The target was an MBL fold metallo-hydrolase from Methanomicrobiaceae.

Target sequence: MMFTVTEVYNNAGNKPDVIFDFGFACFIKEAGILFDTGAKEDVLRKNMSLLGINPDEIKAVFLSHDHWDHNGGAGILKGLSSSIKSYALESFSDETLDLLSKNTDLNIVSGWEEIMPGFFSTGPLGDDIIEQSLAIKKDSGFVVIAGCSHPHIKNILSFVRERGDVSGLIGGLHDVSDEDIKSLSKIPYLAPSHCTKRLDEIKESYPDNFREGGAGVTHNFS

Starting minibinder sequence: MTLLEQVAQLLLEFRANGGMSEEEARRKAEPFSDVSEAEFQRQLAAVYDLSLTDPALSVLTDEDFSDVPDQYSIFQRRRRRAQ

All structures and binding outcomes described here were predicted by a computational model, and none was measured.

## Mutant 1: position 37

The first swap was E to Q at position 37, in the binder's third helix, where the glutamate only grazed target H67. It was predicted to be deleterious, and the starting design remained the running best. Q37 hydrogen-bonded to the backbone of target D66, but the binder shifted and its D70 lost contact with target H150 and H174. That displacement may have outweighed the new bond.

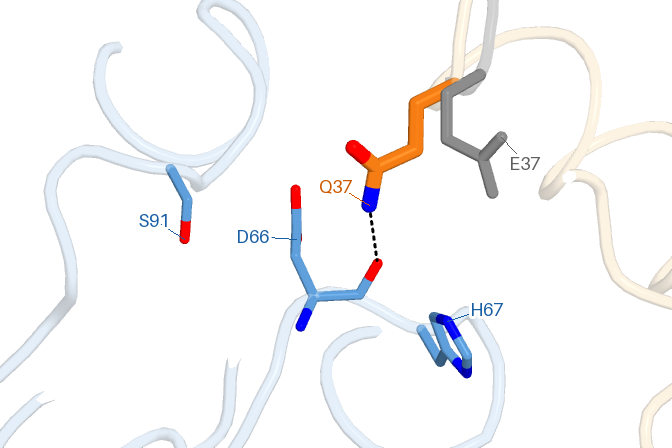
E to Q at position 37 near target D66, H67 and S91, with the old side chain gray, the new one orange and target residues blue. Dashes in these pictures mark polar contacts in a single prediction; the discussion ignores those that don't recur across predictions.

## Mutant 2: position 73

In the fourth helix, S to T at position 73 altered a residue resting against target I129. Predicted affinity hardly moved, and the swap was not kept. Threonine held the same contact, so its extra methyl group apparently added little.

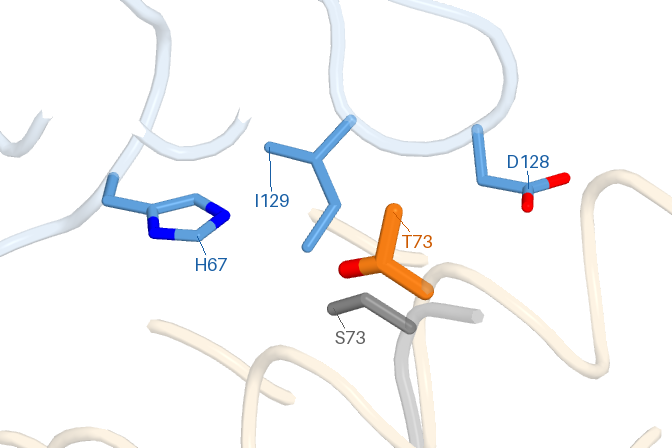
S to T at position 73, with target H67, D128 and I129.

## Mutant 3: positions 69 and 78

Two fourth-helix swaps came together, P to L at position 69 and R to Y at position 78. The proline had no lasting target contact, whereas the arginine formed a salt bridge with target D128. This mutant was predicted to bind far better and became the running best.

L69 lay against target H67 and W68, and binder S73 gained a hydrogen bond to that histidine. Y78 made no stable contact, and binder R81 also lost its salt bridge to target D128. Nonpolar packing of leucine against the rings was the likelier source of the gain, although this mutant alone could not separate the swaps.

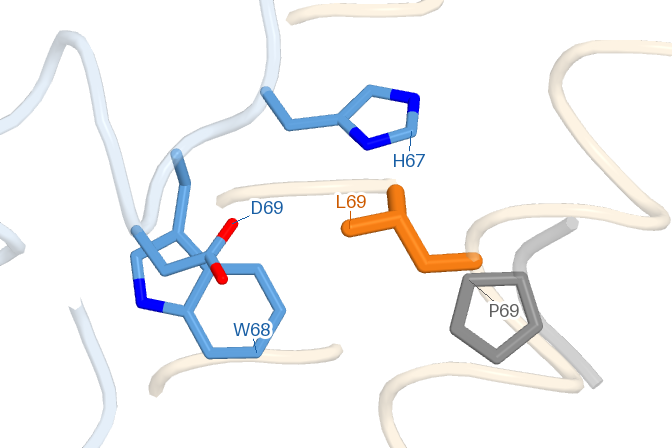
P to L at position 69, with target H67, W68 and D69.

## Mutant 4: position 45

The swap A to R at position 45 replaced a small third-helix residue that sat against target W68. Predicted affinity fell, so the running best stood. R45 still touched the tryptophan, and the contacts did not explain the decline. A long, charged side chain may have been awkward to accommodate there.

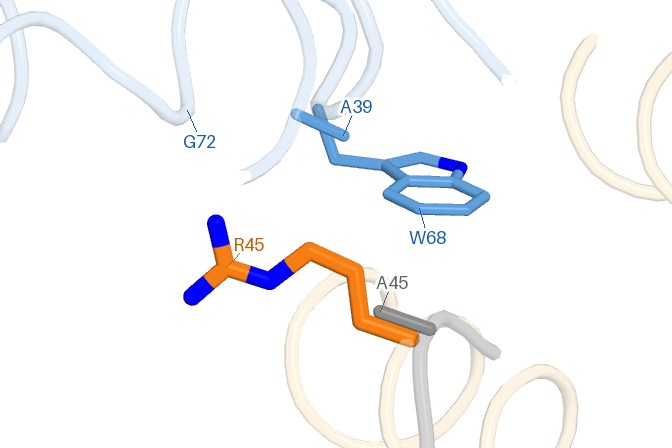
A to R at position 45, with target A39, W68 and G72.

## Mutant 5: positions 45 and 62

Here A to R at position 45 was joined by D to F at position 62. The alanine touched target W68, while the aspartate, in the fourth helix, hydrogen-bonded to target N11 and met F22. The pair was inferior by the score and was discarded. R45 added a hydrogen bond to the backbone of target A39, and F62 lay against target N11, D21 and F22 without the aspartate's bond. Since the arginine had been unfavorable alone, it could have accounted for the loss.

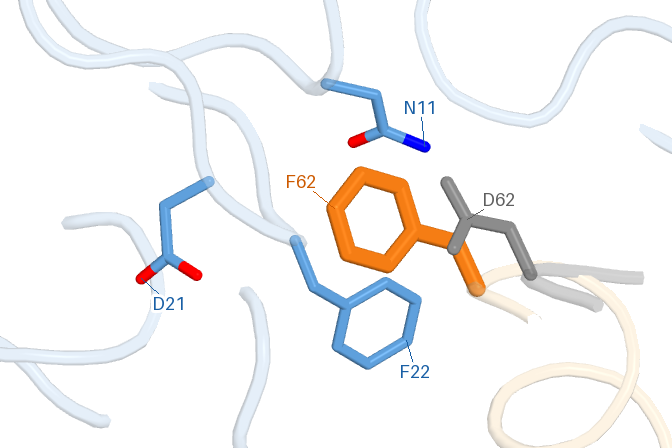
D to F at position 62, with target N11, D21 and F22.

## Mutant 6: positions 45 and 69

This mutant combined A to M at position 45 with L to M at position 69. Both old residues contacted target W68, and the leucine also met H67. It was predicted to bind worse and was not retained. M69 preserved the leucine's contacts, while M45 extended to target A39 and K40. Bulk at position 45 or greater flexibility at 69 might have been responsible.

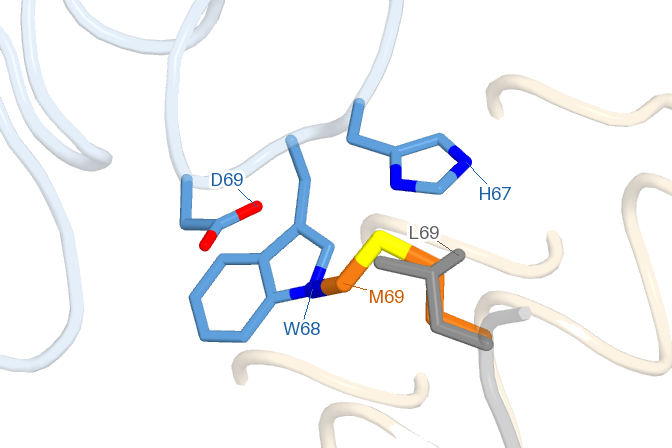
L to M at position 69, with target H67, W68 and D69.

## Mutant 7: position 52

The swap L to E at position 52 changed a third-helix residue with no persistent target contact. It was predicted to be neutral, leaving the running best unchanged. E52 came near the like charge of target D21, but probably lay too far toward the edge of the interface to matter.

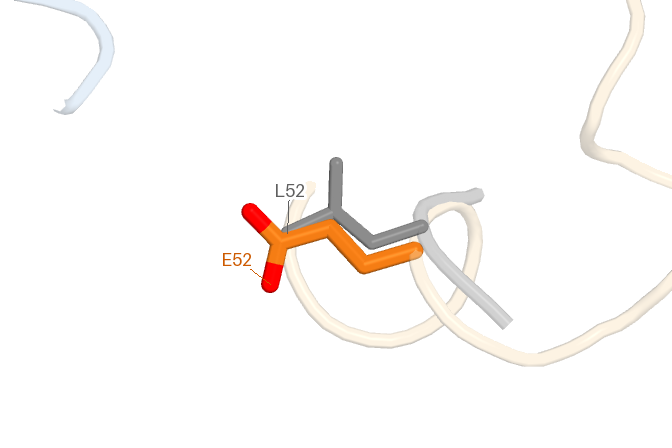
L to E at position 52, with no target residue near enough to draw.

## Mutant 8: position 78

With Y to R at position 78, the original arginine replaced a tyrosine that had no firm contact with the target. Predicted affinity rose, and this became the running best. Binder R78 and R81 both regained salt bridges to target D128, suggesting that this acidic loop favored positive partners. Only L69 now differed from the start, which assigned the large gain of mutant 3 to the leucine.

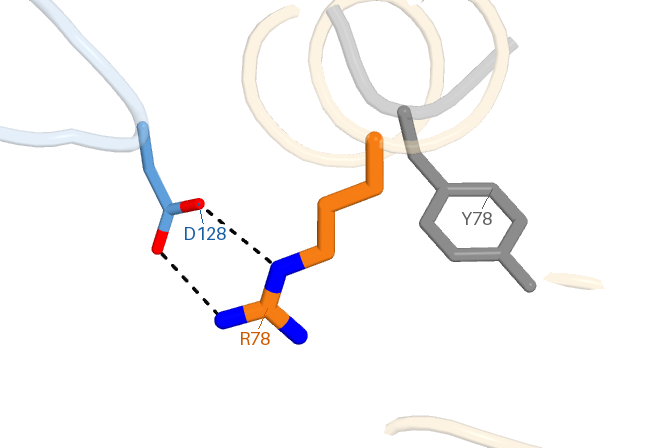
Y to R at position 78, with target D128.

## Mutant 9: positions 45 and 67

Next, A to R at position 45 was paired with D to E at position 67. The alanine adjoined target W68, and the fourth-helix aspartate formed a salt bridge with target K197 while lying near D175. The combination was predicted to be deleterious and was dropped. E67 reproduced the aspartate's interactions. R45 bridged to target D21 but approached the positive K40, and binder L44 lost contact with target W68. The arginine was again the likelier cause, though it was not isolated here.

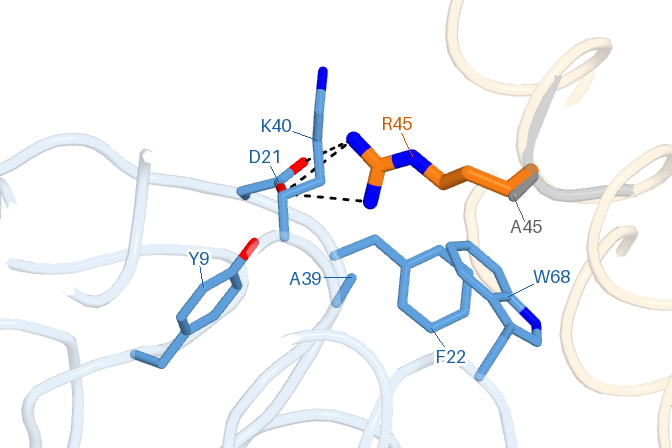
A to R at position 45, with target Y9, D21, F22, A39, K40 and W68.

## Mutant 10: position 66

The swap S to D at position 66 replaced a fourth-helix serine that lightly brushed target F22, H174 and C195. Predicted binding was essentially unchanged, and the serine stayed. The aspartate fitted more closely against target F22 and H174 but neared the negative target D69, effects that may have cancelled.

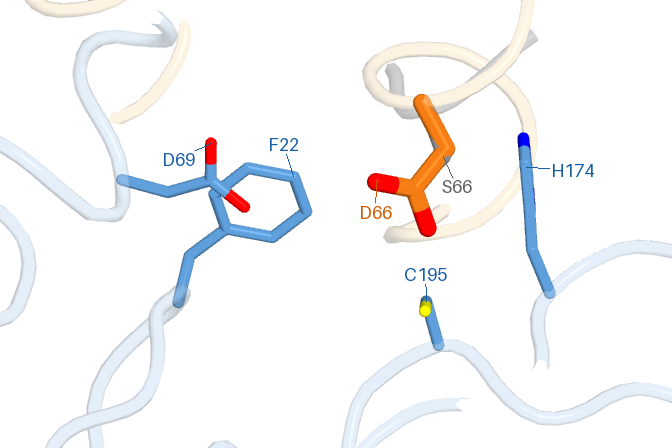
S to D at position 66, with target F22, D69, H174 and C195.

## Mutant 11: position 37

In the running best, the glutamate changed by E to D at position 37 had no sustained target contact. The mutant was comparable by the score and was not adopted. The shorter aspartate also made none, which probably explained the indifference.

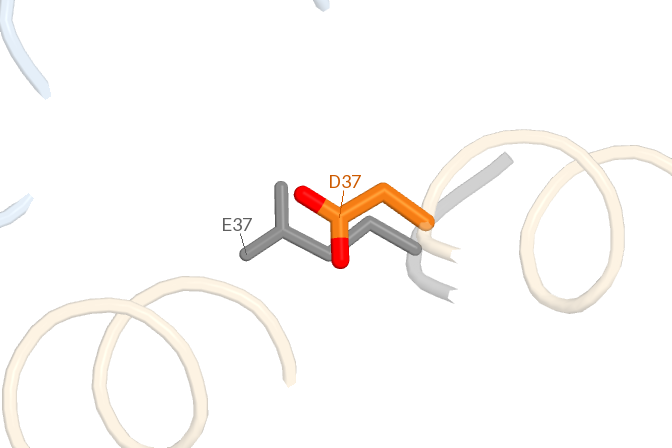
E to D at position 37, with no target residue within drawing range.

## Mutant 12: positions 69 and 74

The swaps were L to K at position 69 and I to Y at position 74. The leucine rested on target H67 and W68, and the fourth-helix isoleucine on target D128 and I129. Predicted affinity fell, and neither was kept. Both new residues retained those contacts, and K69 added a hydrogen bond to target H67 and a salt bridge to target D69. The cost of partly burying a charge, or the bulk of the tyrosine, may have exceeded these gains.

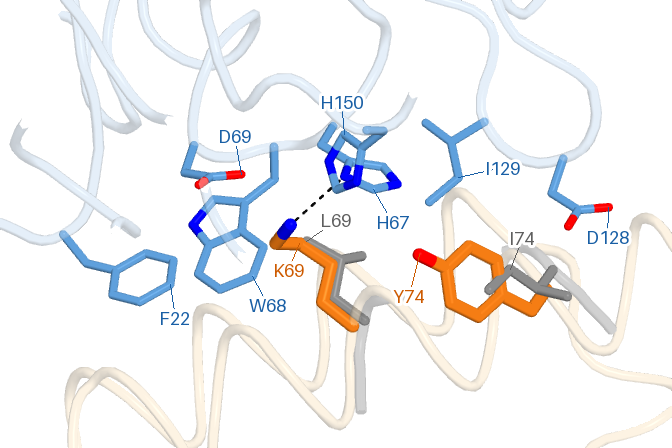
L to K at position 69 and I to Y at position 74, with target F22, H67, W68, D69, D128, I129 and H150.

## Mutant 13: position 69

A single swap, L to D at position 69, replaced the side chain lying across target H67 and W68. The mutant was predicted to bind far worse and was set aside. The aspartate hydrogen-bonded to target H67 but no longer reached W68, and it sat close to the target's own D69. Lost nonpolar packing and charge repulsion probably both contributed.

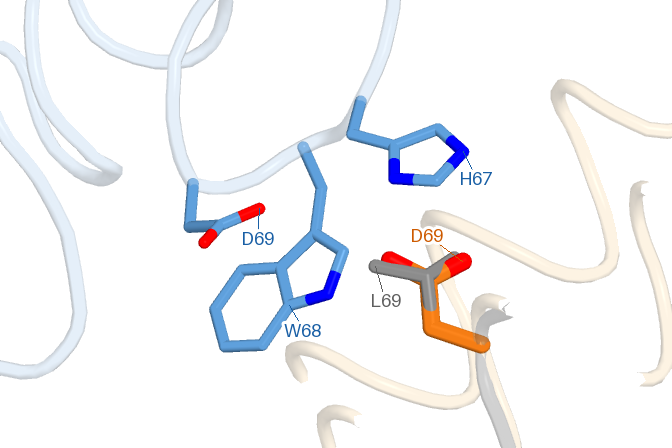
L to D at position 69, with target H67, W68 and D69.

## Mutant 14: position 63

The swap E to D at position 63 shortened a fourth-helix residue that was salt-bridged to target K197. The effect was predicted to be neutral, and the glutamate was retained. D63 touched the lysine without forming the bridge, which thus seemed dispensable, perhaps because binder D67 still paired with it.

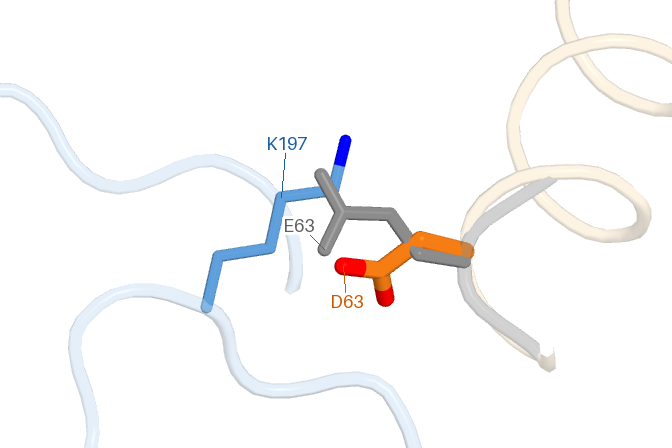
E to D at position 63, with target K197.

## Mutant 15: positions 62 and 66

This mutant carried D to F at position 62 and S to D at position 66. The old aspartate contacted target N11 and F22, and the serine skimmed target F22, H174 and C195. Predicted affinity held level, so the running best stood. F62 traded the hydrogen bond to target N11 for packing, and binder D66 behaved as it had alone. The phenylalanine therefore seemed tolerated, further implicating R45 in mutant 5.

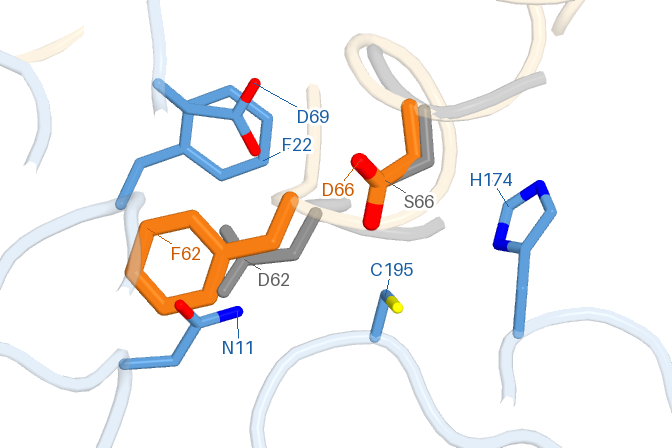
D to F at position 62 and S to D at position 66, with target N11, F22, D69, H174 and C195.

## Mutant 16: position 66

The swap S to N at position 66 again replaced the serine loosely touching target F22, H174 and C195. It was neither superior nor inferior by the score and was not carried forward. Asparagine met target F22 and H174 without introducing a charge. This suggested that the closer fit was itself worth little, and that repulsion had masked no real gain in mutant 10.

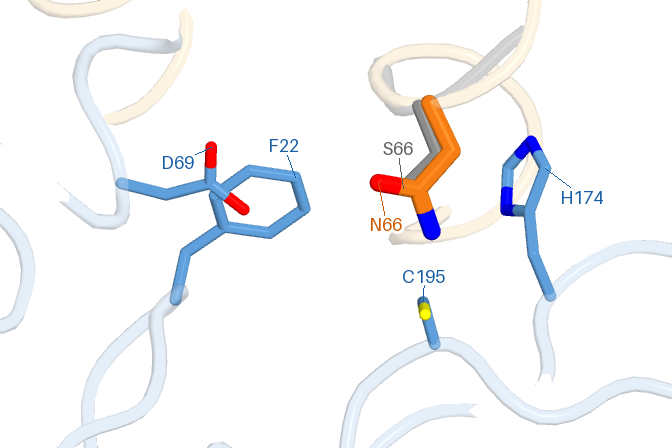
S to N at position 66, with target F22, D69, H174 and C195.

## Mutant 17: positions 69 and 78

Here L to G at position 69 accompanied R to D at position 78, removing the side chains that met target H67 and W68 and paired with target D128, respectively. Predicted affinity fell sharply, and the mutant was discarded. G69 scarcely reached target H67, and D78 found no stable partner. Binder F65 also lost target F22, and binder I74 lost target I129. Both swaps probably contributed, in unknown proportions.

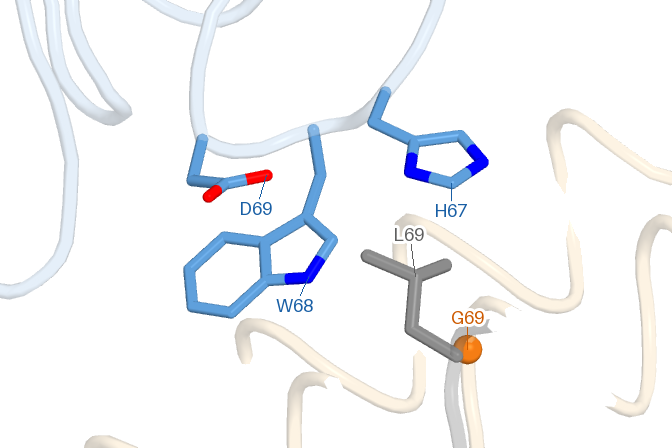
L to G at position 69, with target H67, W68 and D69.

## The final design

The best design overall was mutant 8, which differed from the start only by P to L at position 69. It was predicted to bind far better than the start, with a confidently modelled interface.

Final sequence: MTLLEQVAQLLLEFRANGGMSEEEARRKAEPFSDVSEAEFQRQLAAVYDLSLTDPALSVLTDEDFSDVLDQYSIFQRRRRRAQ

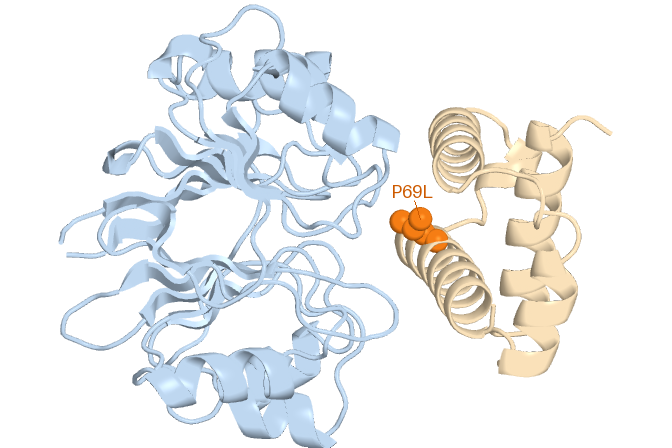
The final complex, with the target pale blue, the binder pale orange and the side chain that differs from the start as orange spheres.

The predictions favored leucine at binder position 69, against target H67 and W68, a small alanine at 45 beside target W68, and arginine at 78 facing target D128. Binder Q41, L44, Y48 and F65 also covered the target's H67, W68 and F22, while binder R42, D49, D70, R77 and R81 met target E95, K40, H174 and the D127–D128 loop, although none of these binder positions was varied. The swaps tried at 52, 62, 63, 66 and 73 appeared tolerated without benefit, and position 37 accepted aspartate but not glutamine.

The predictions argued against aspartate or proline at 69, arginine at 45 and tyrosine at 78. Methionine, lysine or glycine at 69, methionine at 45, tyrosine at 74 and aspartate at 78 were disfavored less certainly, having appeared only in paired swaps. Above all, the modelled target favored nonpolar packing against H67 and W68, together with positive charge beside D128.